A tryptophan on a β-strand, with aspartate-rich loops nearby, marks the site considered here on a DUF2917 domain-containing protein from Burkholderiales. The binder is a nanobody of 125 residues. None of these designs has been made or tested, so every structure and outcome is a computed prediction.

Target sequence: MNSTHTLPIFQRLQGRASAGVKHQTKAMKKNELLSIARPLGYRIDCLQGGLWITQDGDSRDTLLSAGEHHIADGRTRLIVQALEAGVVRIAARAT

Starting nanobody: QVQLVESGGGSVQAGGSLRLSCVASGDTSSIRNMGWFRQAPGKEREGVAALTWSSGSTYYADSVKGRFTVSLDNAKNTVYLQMNSLKPEDTALYYCAALLARALPLLNPELYGYWGQGTQVTVSA

Co-folded model of the target and the binder:
């Protein structure tokens, strides 16, 4: 089963770990989904396409066009869904 | 935190019926959707039916339309799956799941953050 929607982002975005800061860029197909279990403080950049970002227990929608970003301000599971083919960059800490 | 417990699985002959139950506890006020999913050995987990908690709207996989019915007893925080006209291909481990975020489509198991342990349904020819 390709159940990656609840895994910690560090495990899913494994790059070389130095000082515990991770930046990952990922191509996403239309309707592809990523989840971040502990998203507080993460920065999510829409580099191409469009993204729909929601969180468990939160009624807000965040819609990103290319060039826009979102800083997660809640602790609950966060979902990033690609509205069209595109590219997302996710950073575990805002820098 | 949401906890989900399924029950009602068992063995039946083809053409038979079963009713599955899923009792939700914990932070049930945050639930937006409940879904039923199933997984046969060697296959990926697939959506069977889902329901929107606030409106009672229901959604079904094509393979079960007209045979399965999902329903909600809000007072008991319990979702049911009535399975009629069962076929051997319905044999699977059935899971209840809760979605607490806005997301689509509702039969995509990757959307759901909380899962029960599953209840086995076996349909013999």
């Amino acid at each position: 089963m390709n159940s990656t929607h609840t895994l910690p982002i560090f495990q899913r975005l494994q790059g070389r770990a130095s000082a515990g800061v991770k930046h990952q860029t990922k191509a996403m197909k239309k309707n592809e989904l990523l989840s971040i279990a502990r998203p507080l403080g993460y920065r999510i950049d829409c580099l191409q396409g469009g993204l729909w970002i929601t969180q468990d227990g939160d009624s807000r929608d965040t819609l990103l066009s290319a060039g826009e970003h979102h800083i997660a301000d809640g602790r609950t599971r966060l979902i990033v869904q690609a509205l069209e083919a595109g590219v997302v960059r996710i950073a575990a800490r805002a820098t | 935190q949401v906890q989900l417990v399924e029950s009602g699985g068992g063995s039946v002959q083809a053409g038979g019926s079963l009713r599955l139950s899923c009792v939700a506890s914990g932070d049930t006020s945050s639930i937006r959707n409940m879904g039923w999913f199933r997984q046969a050995p060697g296959k990926e987990r697939e959506g069977v039916a889902a329901l929107t908690w606030s409106s009672g709207s229901t959604y079904y996989a094509d393979s079960v339309k007209g045979r399965f019915t999902v329903s909600l007893d809000n007072a008991k925080n319990t979702v049911y799956l009535q399975m009629n006209s069962l076929k051997p291909e319905d044999t699977a481990l059935y899971y209840c799941a809760a979605l607490l975020a806005r997301a689509l489509p509702l039969l995509n198991p990757e959307l759901y953050g909380y899962w029960g342990q599953g209840t086995q349904v076996t349909v013999s020819a």

Residues are numbered sequentially along each chain, not by an antibody scheme. Every substitution is in the binder and, unless placed in CDR1, lies in its CDR3 loop. The starting design serves as the first best design so far.

Binder Ala101 rests against target Gln55, and the backbone of Leu104 hydrogen-bonds to target Gln81. Is a design with A101D and L104F predicted to outperform the start?

Result: No, it does far worse, and cannot be placed reliably on the target. The new aspartate may be repelled by target Asp56, though the two substitutions cannot be judged separately here.

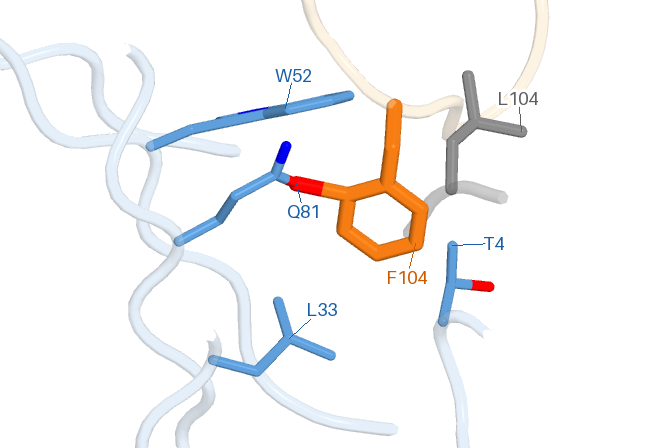
L104F near target Leu33, Trp52 and Gln81, with the old side chain gray, the new one orange and target residues blue. These views use one predicted model apiece and draw its polar contacts as dashes; the text goes by what most predictions agree on, which may be fewer bonds.

Binder Ala103 grazes target Trp52 and Ile79. How would affinity compare in a design differing only by A103S?

Result: Predicted affinity is much lower, with no dependable binding geometry. Serine adds just a hydroxyl, which probably lacks a good partner between these nonpolar side chains.

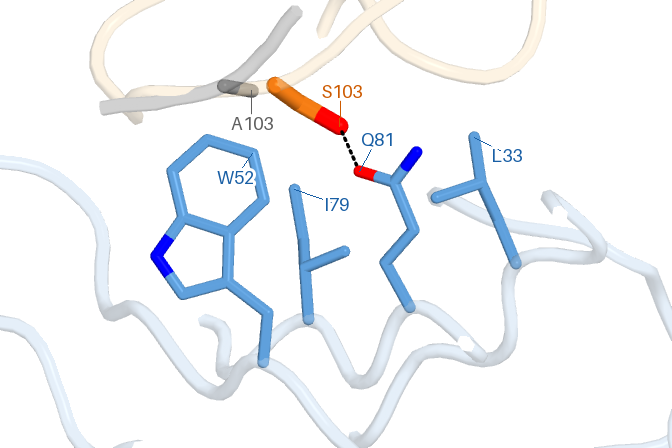
A103S near target Leu33, Trp52, Ile79 and Gln81.

In CDR1, binder Arg32 brushes target Asp58 and Ser59. Arg102 forms a salt bridge with target Asp61 and a backbone hydrogen bond to Thr54. True or false: R32N with R102Y strengthens predicted binding.

Result: False; it becomes far weaker, and the placement is uncertain. Removing both positive charges beside an acidic loop is a plausible cause.

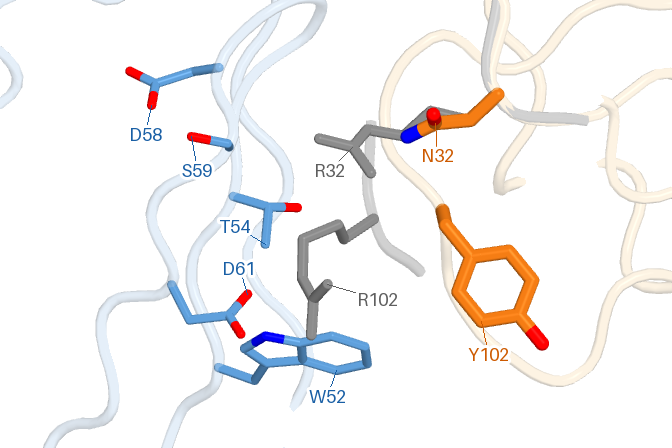
R32N and R102Y laid onto the earlier design's pose, near target Trp52, Asp58, Ser59 and Asp61.

Binder Pro105 lightly contacts target Gln81, while Leu111 lies against target Leu33 and hydrogen-bonds through its backbone to Arg77. With P105E and L111I, is predicted binding increased, decreased or unchanged?

Result: Decreased, and no trustworthy complex emerges. Losing proline may loosen the loop, or isoleucine's branch near the backbone may fit poorly.

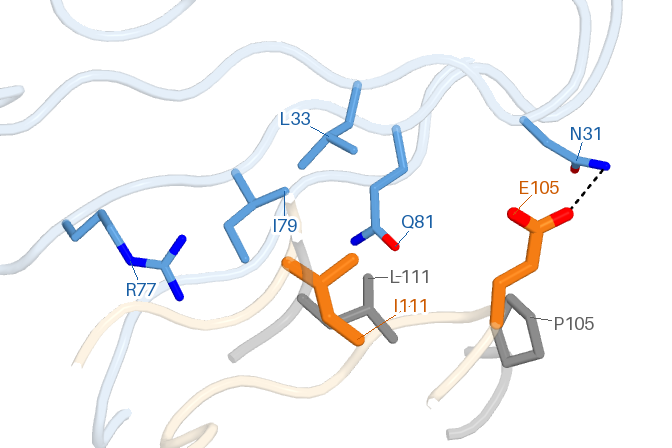
P105E and L111I near target Leu33, Arg77, Ile79 and Gln81.

Binder Gly113 makes only glancing contact with target Arg77. What does G113N do to predicted affinity?

Result: It raises it, and this becomes the best design so far. Asn113 hydrogen-bonds to target Asp56, a likely source of the gain, since glycine has no side chain to offer. The binder also shifts: Arg32 now touches and hydrogen-bonds to target Gly57, Ala101 moves from Gln55 to Asp56, and Arg102 loses its close packing with Asp61 while keeping the salt bridge.

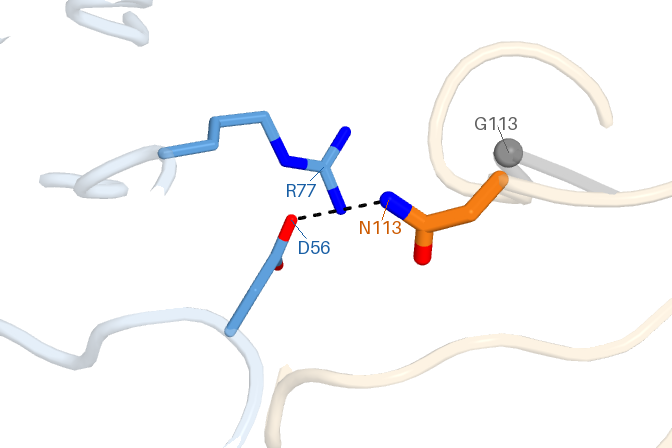
G113N near target Asp56 and Arg77, with the old binder laid onto the new pose.

Binder Thr28, in CDR1, has no lasting target contact, and Pro109 just reaches target Leu7. Is adding T28I and P109L predicted to outperform the best design so far?

Result: Yes, and both substitutions are carried forward. Neither new side chain touches the target consistently, so the contacts do not explain the gain.

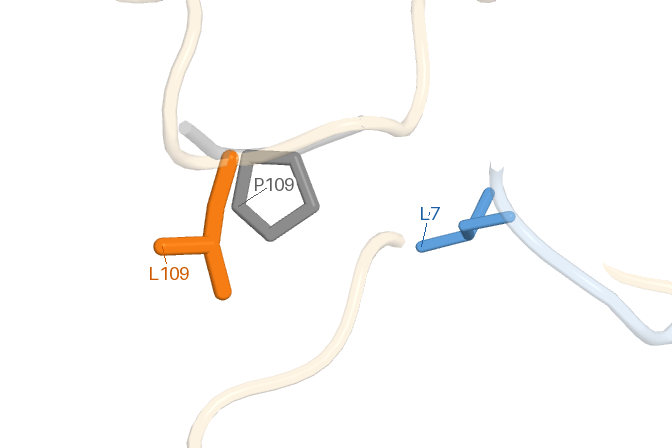
P109L near target Leu7.

Binder Ala101 now sits against target Asp56. Glu110 lies on target Phe10 and forms a salt bridge with Arg12. How would a design with A101T and E110A compare?

Result: Its computed affinity is much lower, and its position on the target is unresolved. Threonine may crowd a space suited to alanine, while Ala110 gives up the charge and most of the side chain that met the target. Either could be responsible.

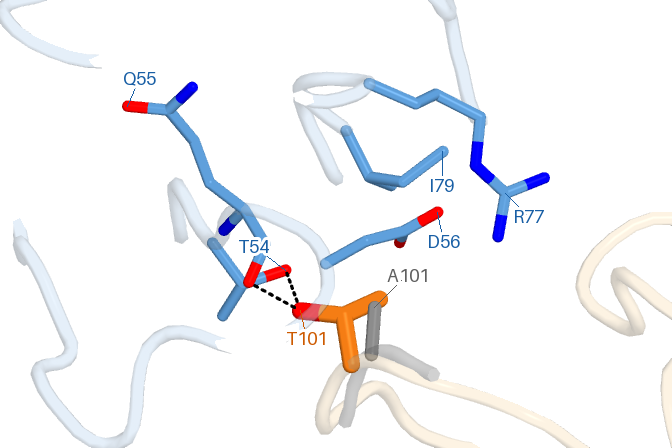
A101T near target Thr54, Gln55, Asp56, Arg77 and Ile79.

Binder Leu100 leans on target Asp56 and pairs backbone to backbone with Gly57. Arg102 contacts target Trp52 and Ser59, hydrogen-bonds to the Ser59 and Arg60 backbone, and keeps its links to Thr54 and Asp61. True or false: L100K with R102N strengthens predicted binding.

Result: False; it weakens greatly, leaving no credible bound arrangement. Asparagine cannot match arginine's reach or charge, and a lysine at 100 does not appear to compensate.

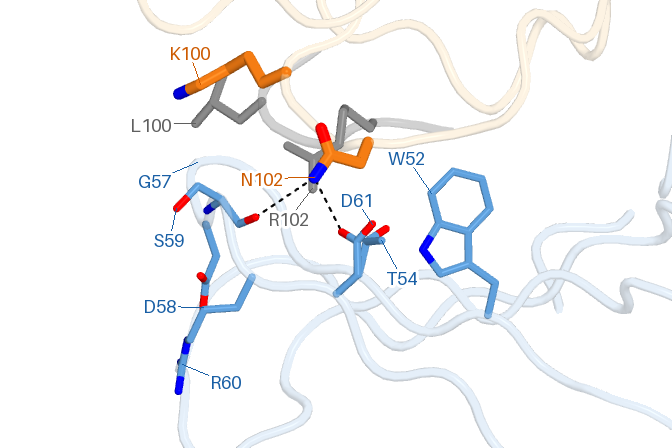
L100K and R102N near target Trp52, Gly57, Ser59, Arg60 and Asp61.

Binder Leu100 holds the same place at target Asp56 and Gly57, and Asn113 now hydrogen-bonds to both Asp56 and Arg77 of the target. Do L100I and N113R leave predicted binding increased, decreased or unchanged?

Result: Sharply decreased, with the geometry in doubt. An arginine at 113 could be repelled by target Arg77, and isoleucine might disturb the backbone pairing at 100.

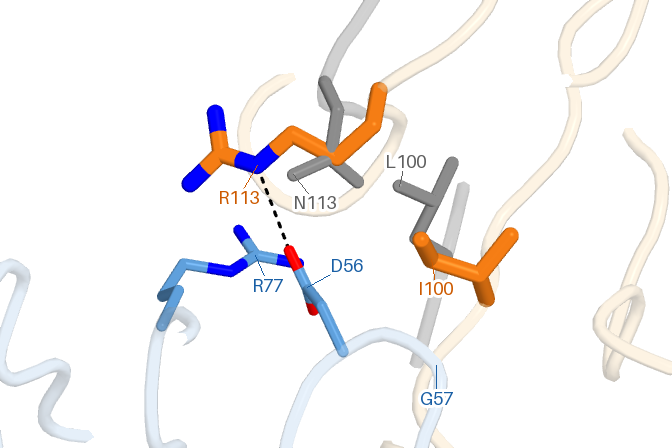
L100I and N113R near target Asp56, Gly57 and Arg77.

Binder Arg102 reaches from target Trp52 and Thr54 to the loop around Asp61. Leu104 touches target Trp52 and bonds through its backbone to Gln81. What do R102G and L104F do to predicted affinity?

Result: They raise it, giving a new best design so far. Gly102 keeps the backbone bond to Thr54, and Phe104 keeps both the Trp52 contact and the Gln81 bond. Binder Arg32 leaves Gly57 and takes over the salt bridge with Asp61. Glycine may make room for that exchange, and an aromatic ring should suit tryptophan, but neither substitution is tried alone. L104F also appeared in the first design, so its surroundings seem to matter.

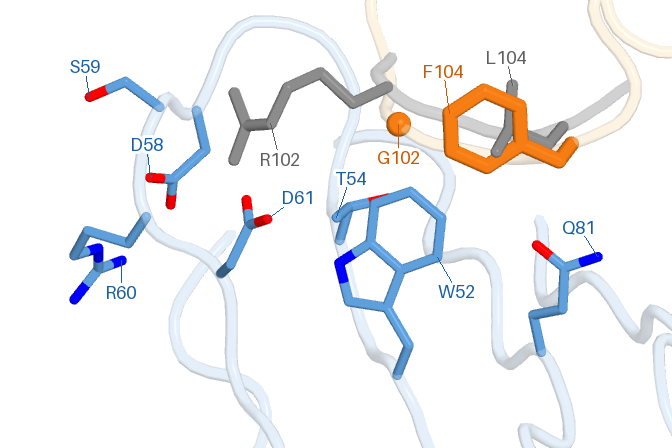
R102G and L104F near target Trp52, Thr54, Asp61 and Gln81.

Binder Ala101 contacts target Asp56, and Phe104 meets target Trp52 and Gln81. Is a design with A101R and F104L predicted to outperform the best design so far?

Result: No, it falls far behind and has no reliable placement. Leucine at 104 served in earlier designs, which casts suspicion on Arg101. Aspartate, threonine and arginine at 101 all accompany large losses, suggesting limited room, though each comes with another substitution.

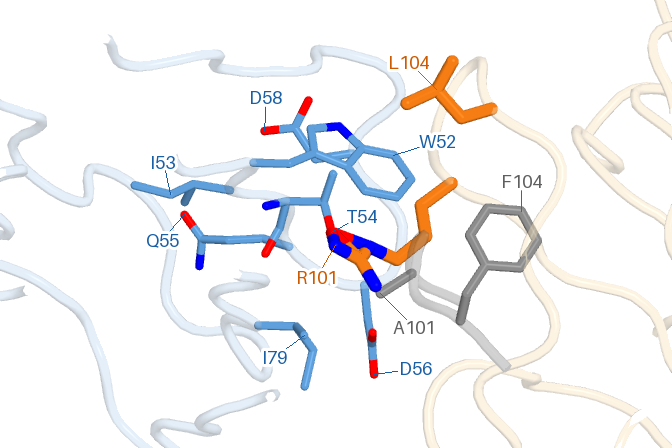
A101R and F104L near target Trp52, Thr54, Gln55, Asp56 and Ile79.

Binder Leu99 skims target Arg77, and Leu100 lies along target Asp56 and Gly57. How would affinity compare with L99I and L100K?

Result: It is predicted to be much lower, without a well-defined complex. Lysine might seem a natural partner for Asp56, but leucine's shape may matter more than charge here. Ile99 could also contribute to the loss.

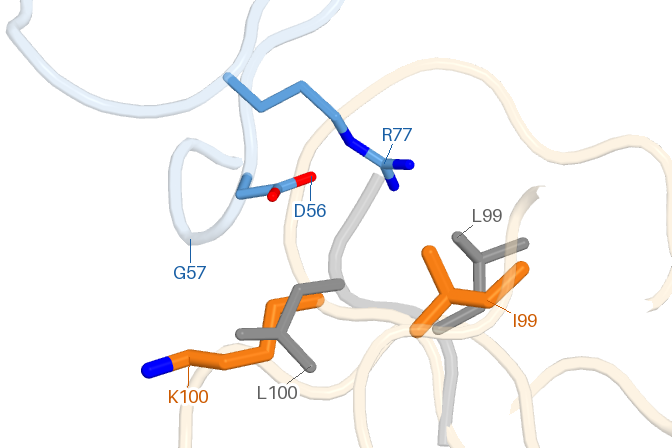
L99I and L100K laid onto the earlier design's pose, near target Asp56, Gly57 and Arg77.

Binder Gly102 and Phe104 make backbone hydrogen bonds to target Thr54 and Gln81 respectively, with the ring against Trp52. True or false: G102V with F104V strengthens predicted binding.

Result: False; it is far weaker, and the docking is unconvincing. Valine could in principle keep both backbone bonds, but it may crowd position 102 and fall short of Trp52 at 104.

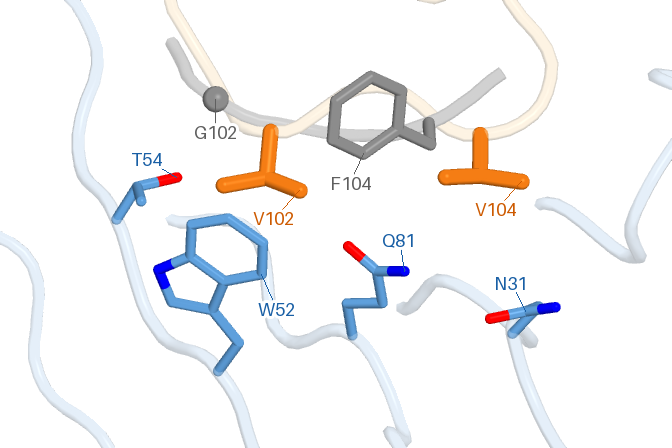
G102V and F104V near target Trp52, Thr54 and Gln81.

Binder Gly102 bonds to target Thr54, and Asn113 to target Asp56 and Arg77. With G102R and N113G, which restore two starting residues, is predicted binding increased, decreased or unchanged?

Result: Greatly decreased, with no clear way of sitting on the target. Losing the asparagine's hydrogen bonds probably hurts, consistent with the gain from G113N alone. Arginine at 102 worked earlier, but may now compete with binder Arg32 for Asp61.

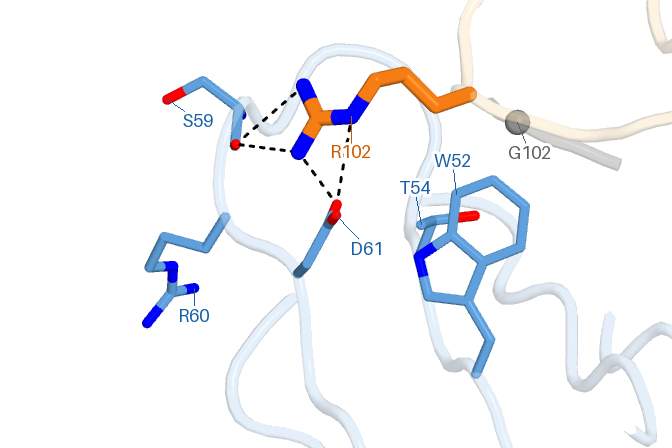
G102R near target Trp52, Thr54, Ser59, Arg60 and Asp61.

Binder Arg32, in CDR1, forms the salt bridge with target Asp61. What does R32L do to predicted affinity?

Result: It reduces it severely, and the bound position becomes uncertain. Leucine cannot pair with a carboxylate, and with glycine at 102 the earlier partner for Asp61 is gone too. This single substitution points to a real role for the charge.

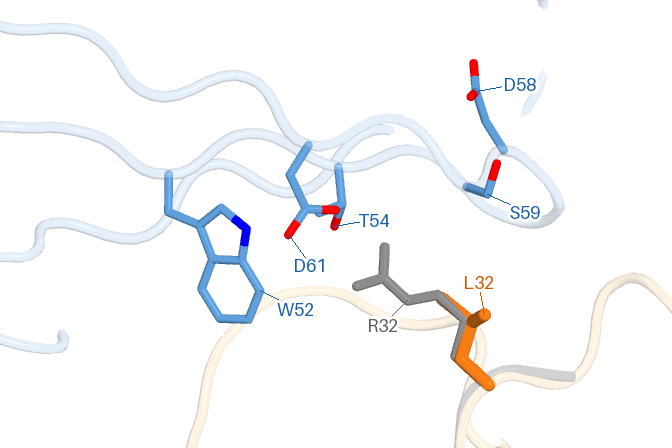
R32L laid onto the earlier design's pose, near target Trp52, Asp58, Ser59 and Asp61.

Binder Asn108 nestles against target Leu7. Is a design with N108S predicted to outperform the best design so far?

Result: No, it does far worse. Ser108 makes no steady contact, binder Pro105 comes away from target Pro8, and Asn113 loses its bond to target Arg77. Asparagine probably helps hold the loop in shape, so that shortening it is felt some distance away.

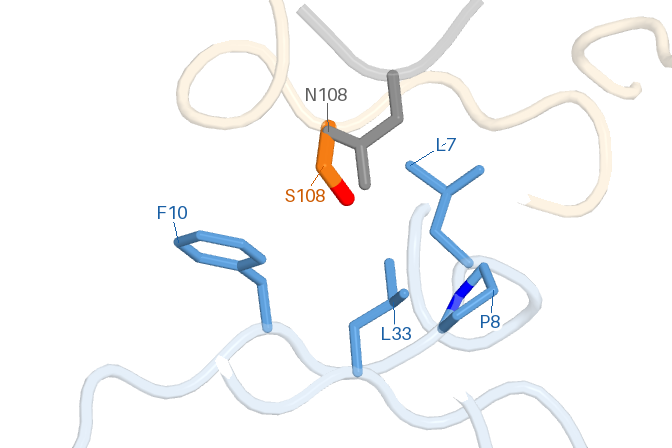
N108S near target Leu7, Pro8, Phe10 and Leu33.

The best design overall carries T28I, R102G, L104F, P109L and G113N. It is predicted to bind far better than the start, and its interface is modelled with confidence.

Final nanobody: QVQLVESGGGSVQAGGSLRLSCVASGDISSIRNMGWFRQAPGKEREGVAALTWSSGSTYYADSVKGRFTVSLDNAKNTVYLQMNSLKPEDTALYYCAALLAGAFPLLNLELYNYWGQGTQVTVSA

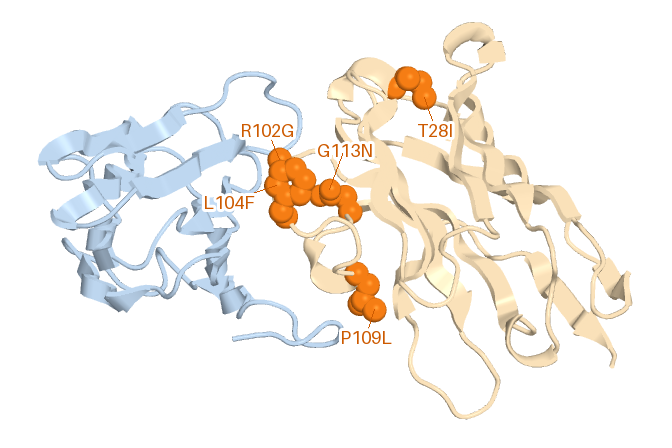
The final complex, with the target pale blue, the binder pale orange and side chains that differ from the start as orange spheres.

Against this target, the predictions favor a CDR3 that offers backbone hydrogen bonds from positions 100, 102, 104 and 111 to target Gly57, Thr54, Gln81 and Arg77 respectively. Along that stretch they favor leucine at 100, small alanines at 101 and 103, and glycine at 102 together with phenylalanine at 104 against Trp52. Binder Pro105 and Asn108 cover target Pro8 and Leu7, while Glu110 and Leu111 cover Phe10.

On the polar side, they favor asparagine at 113 to link target Asp56 and Arg77, and an arginine within reach of Asp61, supplied in the final design by binder position 32. The clearest things to avoid, each shown by a single substitution, are a hydroxyl at 103, a shorter side chain at 108, and a nonpolar replacement for Arg32. Larger or charged residues at 101, lysine or isoleucine at 100, and valines at 102 and 104 also look unfavorable, though that evidence comes only from paired substitutions.